The starting design is an antibody Fv that sits across the C-terminal helix and tail of its target, a Photobacterium protein with an antitoxin Xre/MbcA/ParS-like toxin-binding domain. All structures and binding effects here come from computation, not measurement.

Target sequence: MAKSLEQANELLRSWGATIAQCNTAFPTTADQIESDTRINTLFSIQESLELLFNDAKQRQGFMTSTHKNMFDNHKPLSLIANGKLDDLIEVQRQIRSLVCI

Starting design: VH: DVQLQESGPSLVKPSQTLSLTCSVTGDVDSLLGWSWIRKFPGNRLEYMGYVFISGKIRYNPSLKSRISITRDTSKNQYYLDLNSVTTEDTATYYCANQELDYWGQGTLVTVSA VL: DIVLTQSPATLSVTPGNSVSLSCRASQSIETYLHWYQQKSHESPRLLIKAVSTRLSGIPSRFSGSGSGTDFTLSINSVETEDFGMYFCQQDYQPPSTFGGGTKLEIK

Folding the sequences together gives this model.
């Protein structure tokens, strides 16, 4: 499934990202392969969130809150938007663990 | 903090349905889902199934024809039904949250004639 | 199903010594490997998530390592409260599965 950068930005905004966070989520130093990985990871996270939560407000609430013993005491959205690919992938892994049982 | 507690019969006859309740108290709004796990004699653990806060349910395929998980969100109770039990279903049954960092105390269910 | 094989089945140790417990997966599970402790008459207790991340309140003498198919739980300077069963668990591919356990007992 091929998703665009515009679709990824719309997804980030649906999670509560600011315009600034959308910009930092895709560093200008990333090549096309890394940018595609980031896009695919975001949509993988969304698939998991849809299993957990039926509505977008609940998904936004999860992404903008801290959670005990998860995400190193950061909001998931903050890690996704900090520009570090490893942090994005780690958010995916932790959410995937919530639904892969 | 969240507390989970299993309840139900400790003895069930073969071919009957094993029915257990998980009661949840404390910060219930922080939970993302609920799981049933069992431990057989000999220390083998088996993940049985779960229900997400969305209401979606997943079962271990090995149990799919026999297992039913339901909930009553108004009572903060989650129910396990396992049909057509045999002595091989003798185990300690646990409920736990989705992250598996909060577990009930467990309840031993013996299936015996 | 992904099979997790724990070895040894039983590990006898004198308090104060260090031990390593092995968990091997039948296929790569990346870092989706978690460790639990279960003492007699207690429920399982999650110790370590995703190979190496200790949960809050878990003593630093517990550490985990590995990736892919080979994973290790290390306990430095075992204390008497550490004796019991240890299980690994994968949540990479449904259904989630547990290893057969290692019993840690006093030598």
């Amino acid at each position: 499934m091929a998703k665009s950068l515009e679709q990824a930005n719309e997804l980030l905004r649906s999670w509560g990202a600011t315009i600034a966070q959308c910009n930092t989520a895709f560093p200008t130093t990333a090549d096309q392969i890394e940018s595609d990985t980031r896009i695919n990871t975001l949509f993988s996270i969304q698939e998991s969130l849809e299993l957990l939560f039926n509505d977008a407000k609940q998904r936004q609430g999860f992404m903008t809150s801290t959670h005990k013993n998860m995400f190193d005491n950061h909001k998931p959205l903050s890690l996704i938007a900090n520009g570090k690919l490893d942090d994005l992938i780690e958010v995916q892994r932790q959410i995937r663990s919530l639904v892969c049982i | 903090d969240v507390q989970l507690q299993e309840s139900g019969p400790s003895l069930v006859k073969p071919s009957q349905t094993l029915s257990l309740t998980c009661s949840v108290t404390g910060d219930v709004d922080s939970l993302l889902g609920w799981s049933w796990i069992r431990k057989f004699p000999g220390n083998r653990l088996e993940y049985m199934g779960y229900v997400f806060i969305s209401g979606k349910i997943r079962y271990n395929p090995s149990l799919k024809s026999r297992i039913s998980i339901t909930r009553d969100t108004s009572k903060n109770q989650y129910y396990l039904d396992l049909n057509s039990v045999t002595t091989e279903d003798t185990a300690t049954y646990y409920c736990a949250n989705q992250e598996l960092d909060y577990w009930g105390q467990g309840t031993l269910v013996t299936v015996s004639a | 199903d992904i099979v997790l094989t724990q070895s040894p089945a039983t590990l006898s140790v004198t308090p104060g010594n260090s031990v390593s417990l092995s968990c091997r997966a039948s296929q790569s599970i990346e870092t989706y490997l978690h460790w639990y402790q279960q003492k007699s008459h207690e429920s399982p207790r999650l110790l370590i998530k995703a190979v190496s991340t200790r949960l809050s309140g878990i003593p630093s003498r517990f550490s985990g390592s590995g990736s892919g198919t080979d994973f290790t739980l290390s306990i430095n300077s075992v204390e008497t409260e550490d004796f019991g069963m240890y299980f690994c668990q994968q949540d990479y591919q449904p259904p989630s599965t547990f290893g057969g356990g290692t019993k840690l007992e006093i030598k």

Residues are numbered sequentially along each chain, not by an antibody scheme. Heavy-chain CDR-H2 lies along target Leu51 to Asn54, while CDR-H3 reaches target Lys68, Met70 and Leu98. The light-chain loops follow the target from Arg93 to its last residue, Ile101. Each variant is built on the incumbent, the best design so far, and compared with it.

What is the predicted binding consequence of heavy-chain S54V with light-chain D91W? Decline, and a steep one. Heavy-chain Ser54 sits in a web of hydrogen bonds to target Leu51, Leu52 and Asn54. Valine loses them all and just rests against target Phe53 and Gln58. Light-chain Asp91 hydrogen-bonds to target Ser97, whereas tryptophan only leans on that residue and Arg93. Both swaps trade polar bonds for bulk, so either could be responsible.

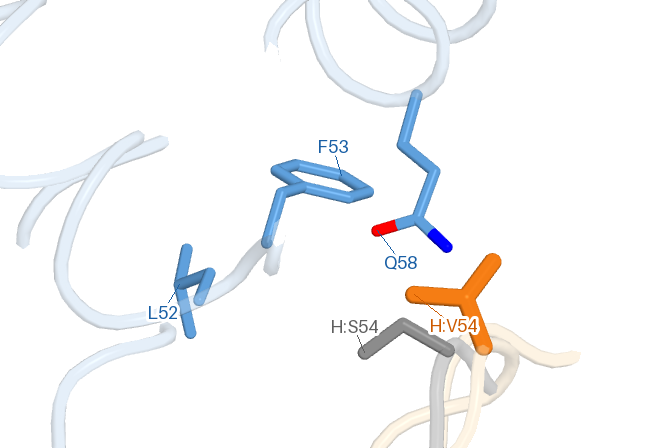
Heavy-chain S54V near target Leu52, Phe53 and Gln58, with the old binder laid onto the new pose, the old side chain gray, the new one orange and target residues blue. Throughout, dashed lines are the polar contacts of just the one model drawn; a bond that most other predictions lack is treated as absent in the text.

Is the light-chain Y32W variant predicted to be a poorer binder than the incumbent? Yes, a poorer binder. Tyr32, in CDR-L1, lies against target Arg93 and Arg96. Tryptophan keeps both and also reaches Ser97, but contacts slip elsewhere, including the hydrogen bond from light-chain Lys49 to the backbone of target Asn69. The larger ring may nudge the rest of the interface out of place.

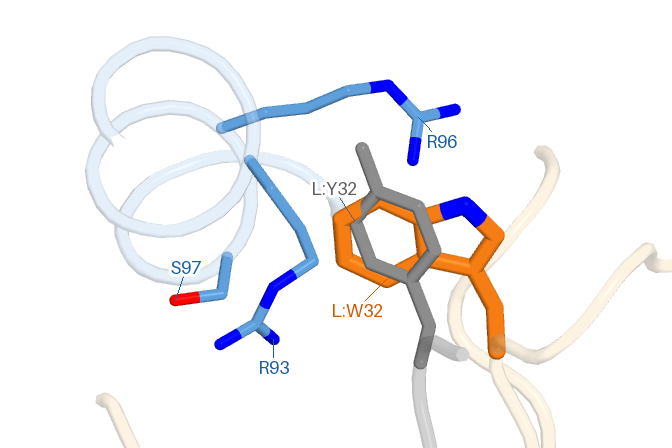
Light-chain Y32W with target Arg93, Arg96 and Ser97.

Does modelled binding get worse or better with light-chain S96G? Better, most likely. Ser96, in CDR-L3, touches target Ile101 and shares a backbone hydrogen bond with it. Glycine keeps the bond, and light-chain Asp91 now meets Ile101 too. Removing the side chain may give the target's last residue room to settle. This variant becomes the incumbent.

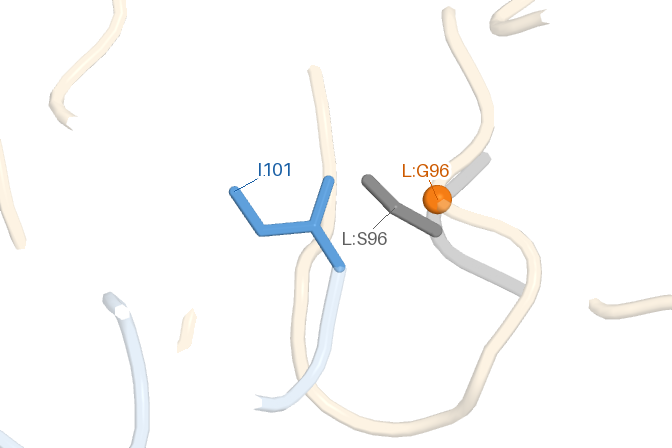
Light-chain S96G with target Ile101.

Can heavy-chain K56R be regarded as beneficial for engaging the target? Yes, it is predicted to help. In CDR-H2, lysine and arginine alike hydrogen-bond to target Asn54 and the backbone of Glu50, and both lie against Leu51. Arginine offers more hydrogen-bond donors and a flatter tip, but the unchanged contacts don't explain the gain. The swap is carried forward.

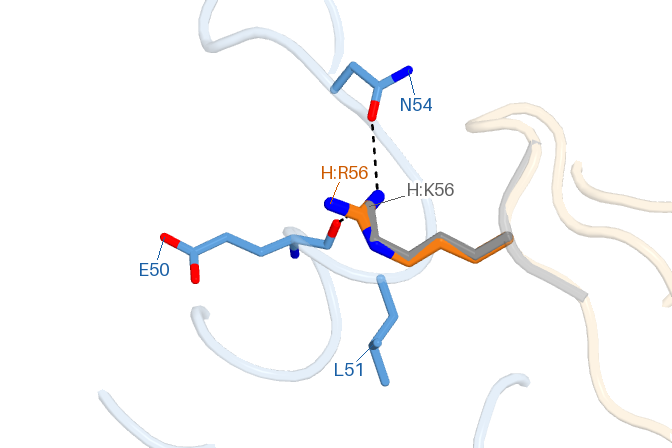
Heavy-chain K56R with target Glu50, Leu51 and Asn54.

Is heavy-chain S54L with light-chain Y32F a favourable change? No, the prediction is strongly unfavourable. Heavy-chain Leu54 touches only target Phe53, giving up the serine's hydrogen bonds just as valine did. Light-chain Phe32 keeps the tyrosine's contacts with target Arg93 and Arg96. That casts suspicion on the leucine, although the pair cannot prove it.

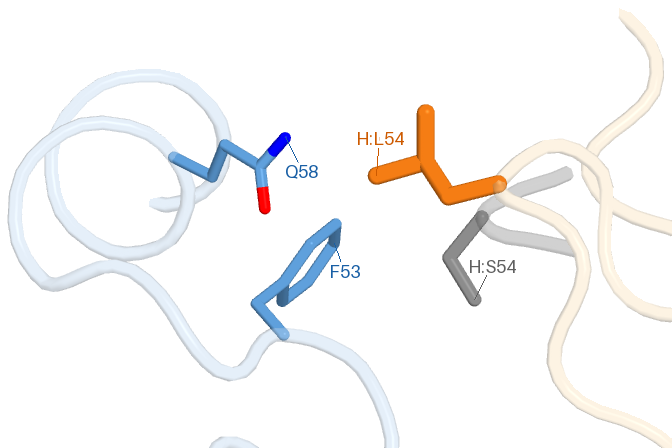
Heavy-chain S54L near target Phe53 and Gln58, with the old binder laid onto the new pose.

Would one expect light-chain T53K to bind less well than the incumbent? No, comparable binding is expected. Thr53, in CDR-L2, has no lasting contact with the target, and lysine reaches out to form a salt bridge with target Glu90. A charge pair at the edge of an interface often earns little, because water competes for both partners, and that may be the case here. The threonine stays.

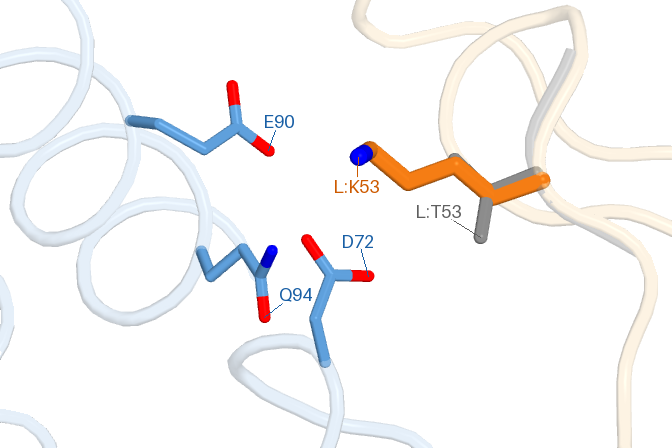
Light-chain T53K with target Asp72, Glu90 and Gln94.

What verdict describes the predicted effect of light-chain L55Q/Y92F on binding? Decline, by a wide margin. Leu55, in CDR-L2, rests against target Asn69, which glutamine only grazes. Asn69 also loses its hydrogen bonds with heavy-chain Asp101 and light-chain Lys49. Light-chain position 92 keeps its backbone bond to target Arg96, so the visible damage centres on Asn69, where the leucine may brace the polar contacts around it.

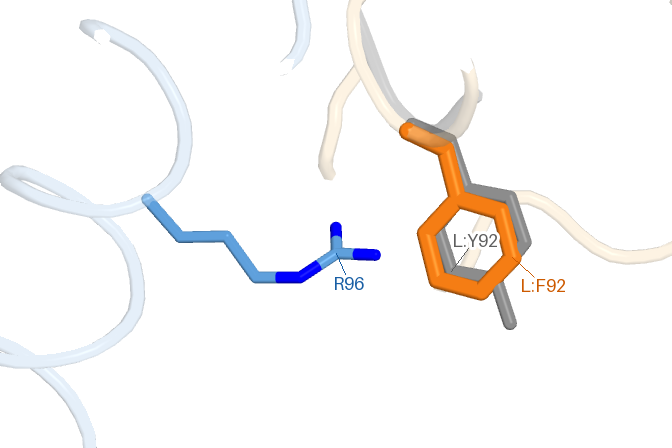
Light-chain Y92F with target Arg96.

Does heavy-chain Q98T with light-chain L55A make a poorer binder in the model? Yes, a far poorer one. Heavy-chain Gln98, in CDR-H3, lies against target Leu98 and hydrogen-bonds to its backbone. The shorter threonine does neither and merely brushes target Ile101. Light-chain Ala55, meanwhile, all but lets go of target Asn69. With two contacts weakened at once, the blame cannot be divided.

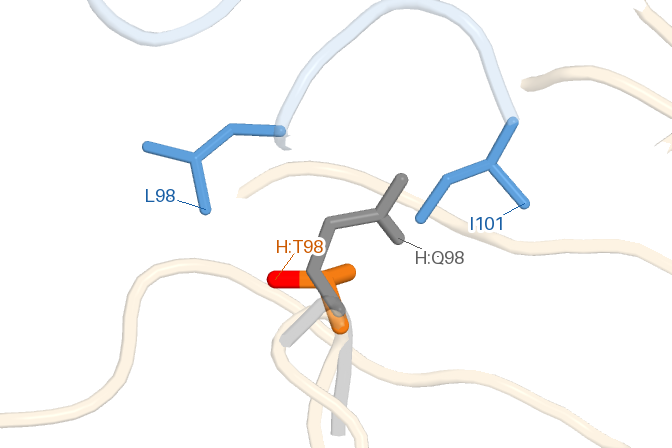
Heavy-chain Q98T with target Leu98 and Ile101.

Is binding predicted to get worse or better with light-chain Y32L/K49G? Much worse, most likely. Leucine at 32 holds target Arg93 but loses Arg96, perhaps for want of a flat ring. Glycine at framework position 49 removes the lysine's hydrogen bond to the backbone of target Asn69, and heavy-chain Asp101 loses its bond to that residue as well. Either swap, or both, could account for the drop.

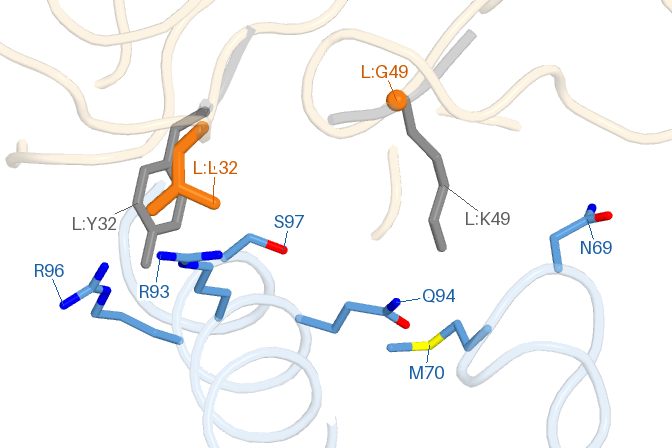
Light-chain Y32L/K49G with target Asn69, Met70, Arg93, Gln94, Arg96 and Ser97.

Can heavy-chain S30N/F52L be counted as beneficial? Yes, the model finds it beneficial. Position 30, in CDR-H1, makes no stable target contact with either side chain. In CDR-H2, Phe52 touches target Leu51, Leu52 and Val99. Its replacement keeps the two leucines, while heavy-chain Tyr50 takes over the contact with Val99. A smaller hydrophobic residue may fit this patch more comfortably, though neither swap is tested alone. Both join the incumbent.

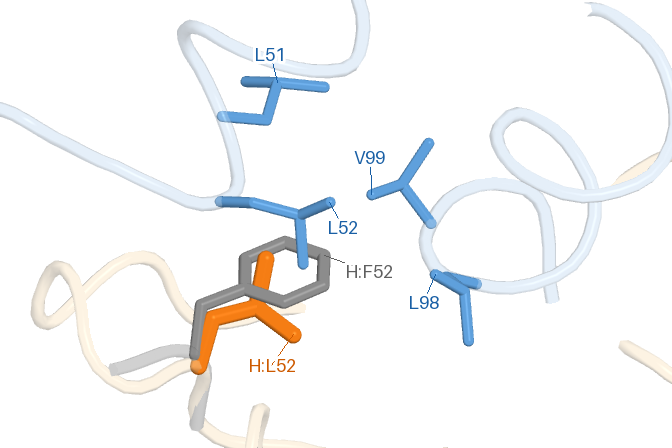
Heavy-chain F52L with target Leu51, Leu52, Leu98 and Val99.

Could heavy-chain S54N with light-chain D91E be called favourable for binding? No, it is computed to be very unfavourable. Both swaps look conservative. Heavy-chain Asn54 still hydrogen-bonds to target Leu51, Leu52 and Asn54, but the backbone-to-backbone bond with Leu52 and the contact with Phe53 are gone. Light-chain Glu91 reproduces the aspartate's contacts with target Ser97 and Ile101. Size may matter as much as polarity at one or both sites, but every swap at either has come with a partner.

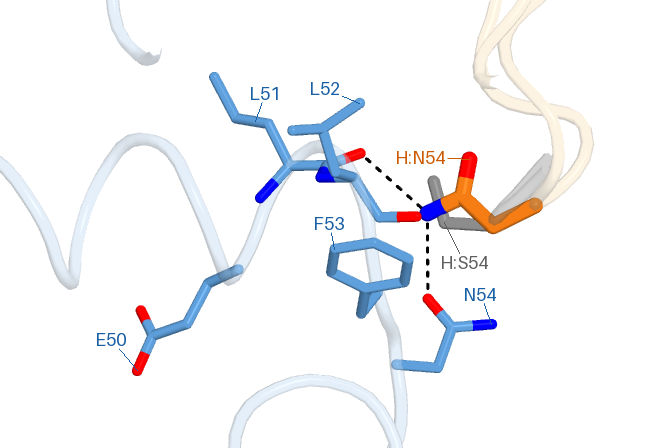
Heavy-chain S54N with target Glu50, Leu51, Leu52, Phe53 and Asn54.

Would one anticipate weaker binding from heavy-chain D101T? No, the prediction is about level with the incumbent. Asp101, in CDR-H3, hydrogen-bonds to target Asn69, which threonine hardly reaches, and neighbouring heavy-chain Tyr102 loses its bond to target Lys68. These two bonds appear dispensable, so losing the Asp101 bond probably does not by itself explain the earlier declines. The swap is not kept.

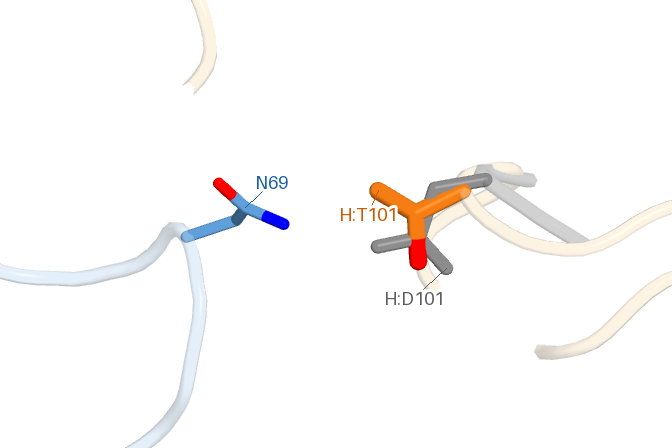
Heavy-chain D101T with target Asn69.

What is the predicted binding consequence of light-chain Y92I? None. This CDR-L3 position bonds to target Arg96 through its backbone, which isoleucine does just as tyrosine did. That tolerance suggests L55Q was the costly half of light-chain L55Q/Y92F. The incumbent stands.

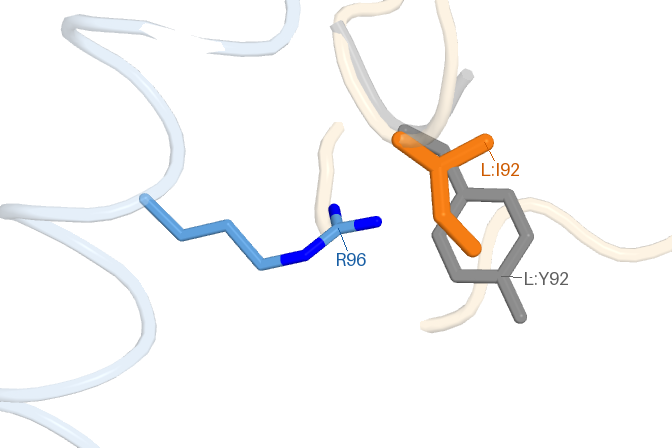
Light-chain Y92I with target Arg96.

Is light-chain Y32W, tried on the updated incumbent, a poorer binder by prediction? Yes, poorer again. Tryptophan once more adds target Ser97 to the tyrosine's contacts with Arg93 and Arg96. This time nothing is lost elsewhere, so the slippage seen before cannot be the whole explanation, and the contacts leave the cause open. The tyrosine stays.

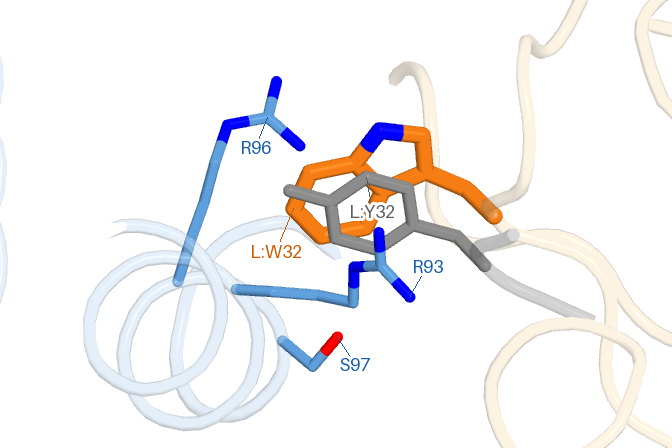
Light-chain Y32W on the updated incumbent, with target Arg93, Arg96 and Ser97.

Does heavy-chain Q98G make modelled binding worse or better? Far worse, most likely. Glycine gives up both the contact with target Leu98 and the hydrogen bond to its backbone, and only skims Ile101. Farther along CDR-H3, Asp101 and Tyr102 lose their bonds to target Asn69 and Lys68. This lone swap shows that the glutamine matters in the model, probably both as an anchor and as support for the loop's shape.

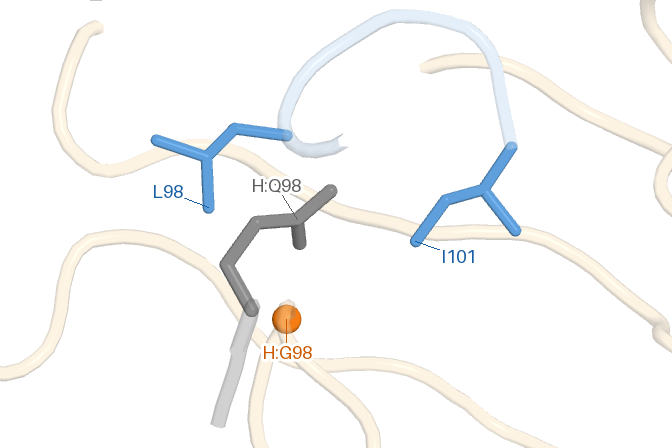
Heavy-chain Q98G with target Leu98 and Ile101.

The best design overall carries heavy-chain S30N/F52L/K56R and light-chain S96G. It is predicted to bind far better than the start, and its interface is modelled with confidence.

Final design: VH: DVQLQESGPSLVKPSQTLSLTCSVTGDVDNLLGWSWIRKFPGNRLEYMGYVLISGRIRYNPSLKSRISITRDTSKNQYYLDLNSVTTEDTATYYCANQELDYWGQGTLVTVSA VL: DIVLTQSPATLSVTPGNSVSLSCRASQSIETYLHWYQQKSHESPRLLIKAVSTRLSGIPSRFSGSGSGTDFTLSINSVETEDFGMYFCQQDYQPPGTFGGGTKLEIK

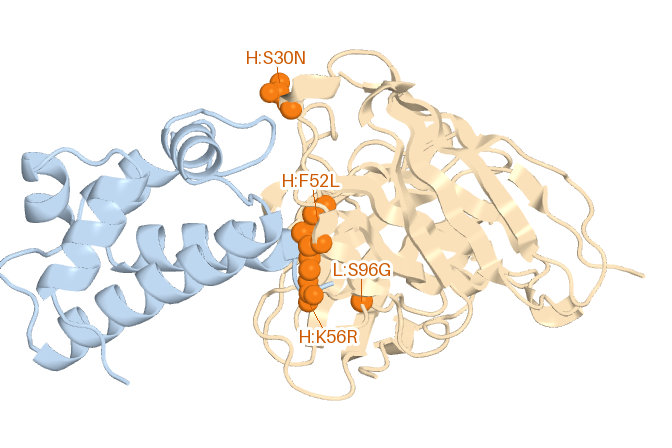
The whole final complex, with the target pale blue, the binder pale orange and the side chains that differ from the start as orange spheres.

The predictions favour a binder that hydrogen-bonds to the target's exposed backbone and leaves its tail room. At the C-terminal end, that means heavy-chain Gln98 reaching target Leu98, heavy-chain Tyr50 and Arg58 bonding to Val99, and glycine at light-chain 96 beside Ile101. Along target Leu51 to Asn54, they favour a small serine at heavy-chain 54 and arginine at 56, with leucine at 52 supported only alongside Asn30. On the light chain, the favoured design keeps Tyr32 against target Arg93 and Arg96, Asp91 at Ser97, and Lys49 and Leu55 at Asn69, though the evidence for the last three comes from paired swaps.

Light-chain 53 and 92 and heavy-chain 101 each tolerate a swap with no predicted gain. The changes to avoid are shortening heavy-chain Gln98, putting tryptophan at light-chain 32 and, on the paired evidence, enlarging heavy-chain Ser54 or light-chain Asp91, or loosening the light-chain hold on target Asn69. An extra contact alone is no reason to expect better binding to this target.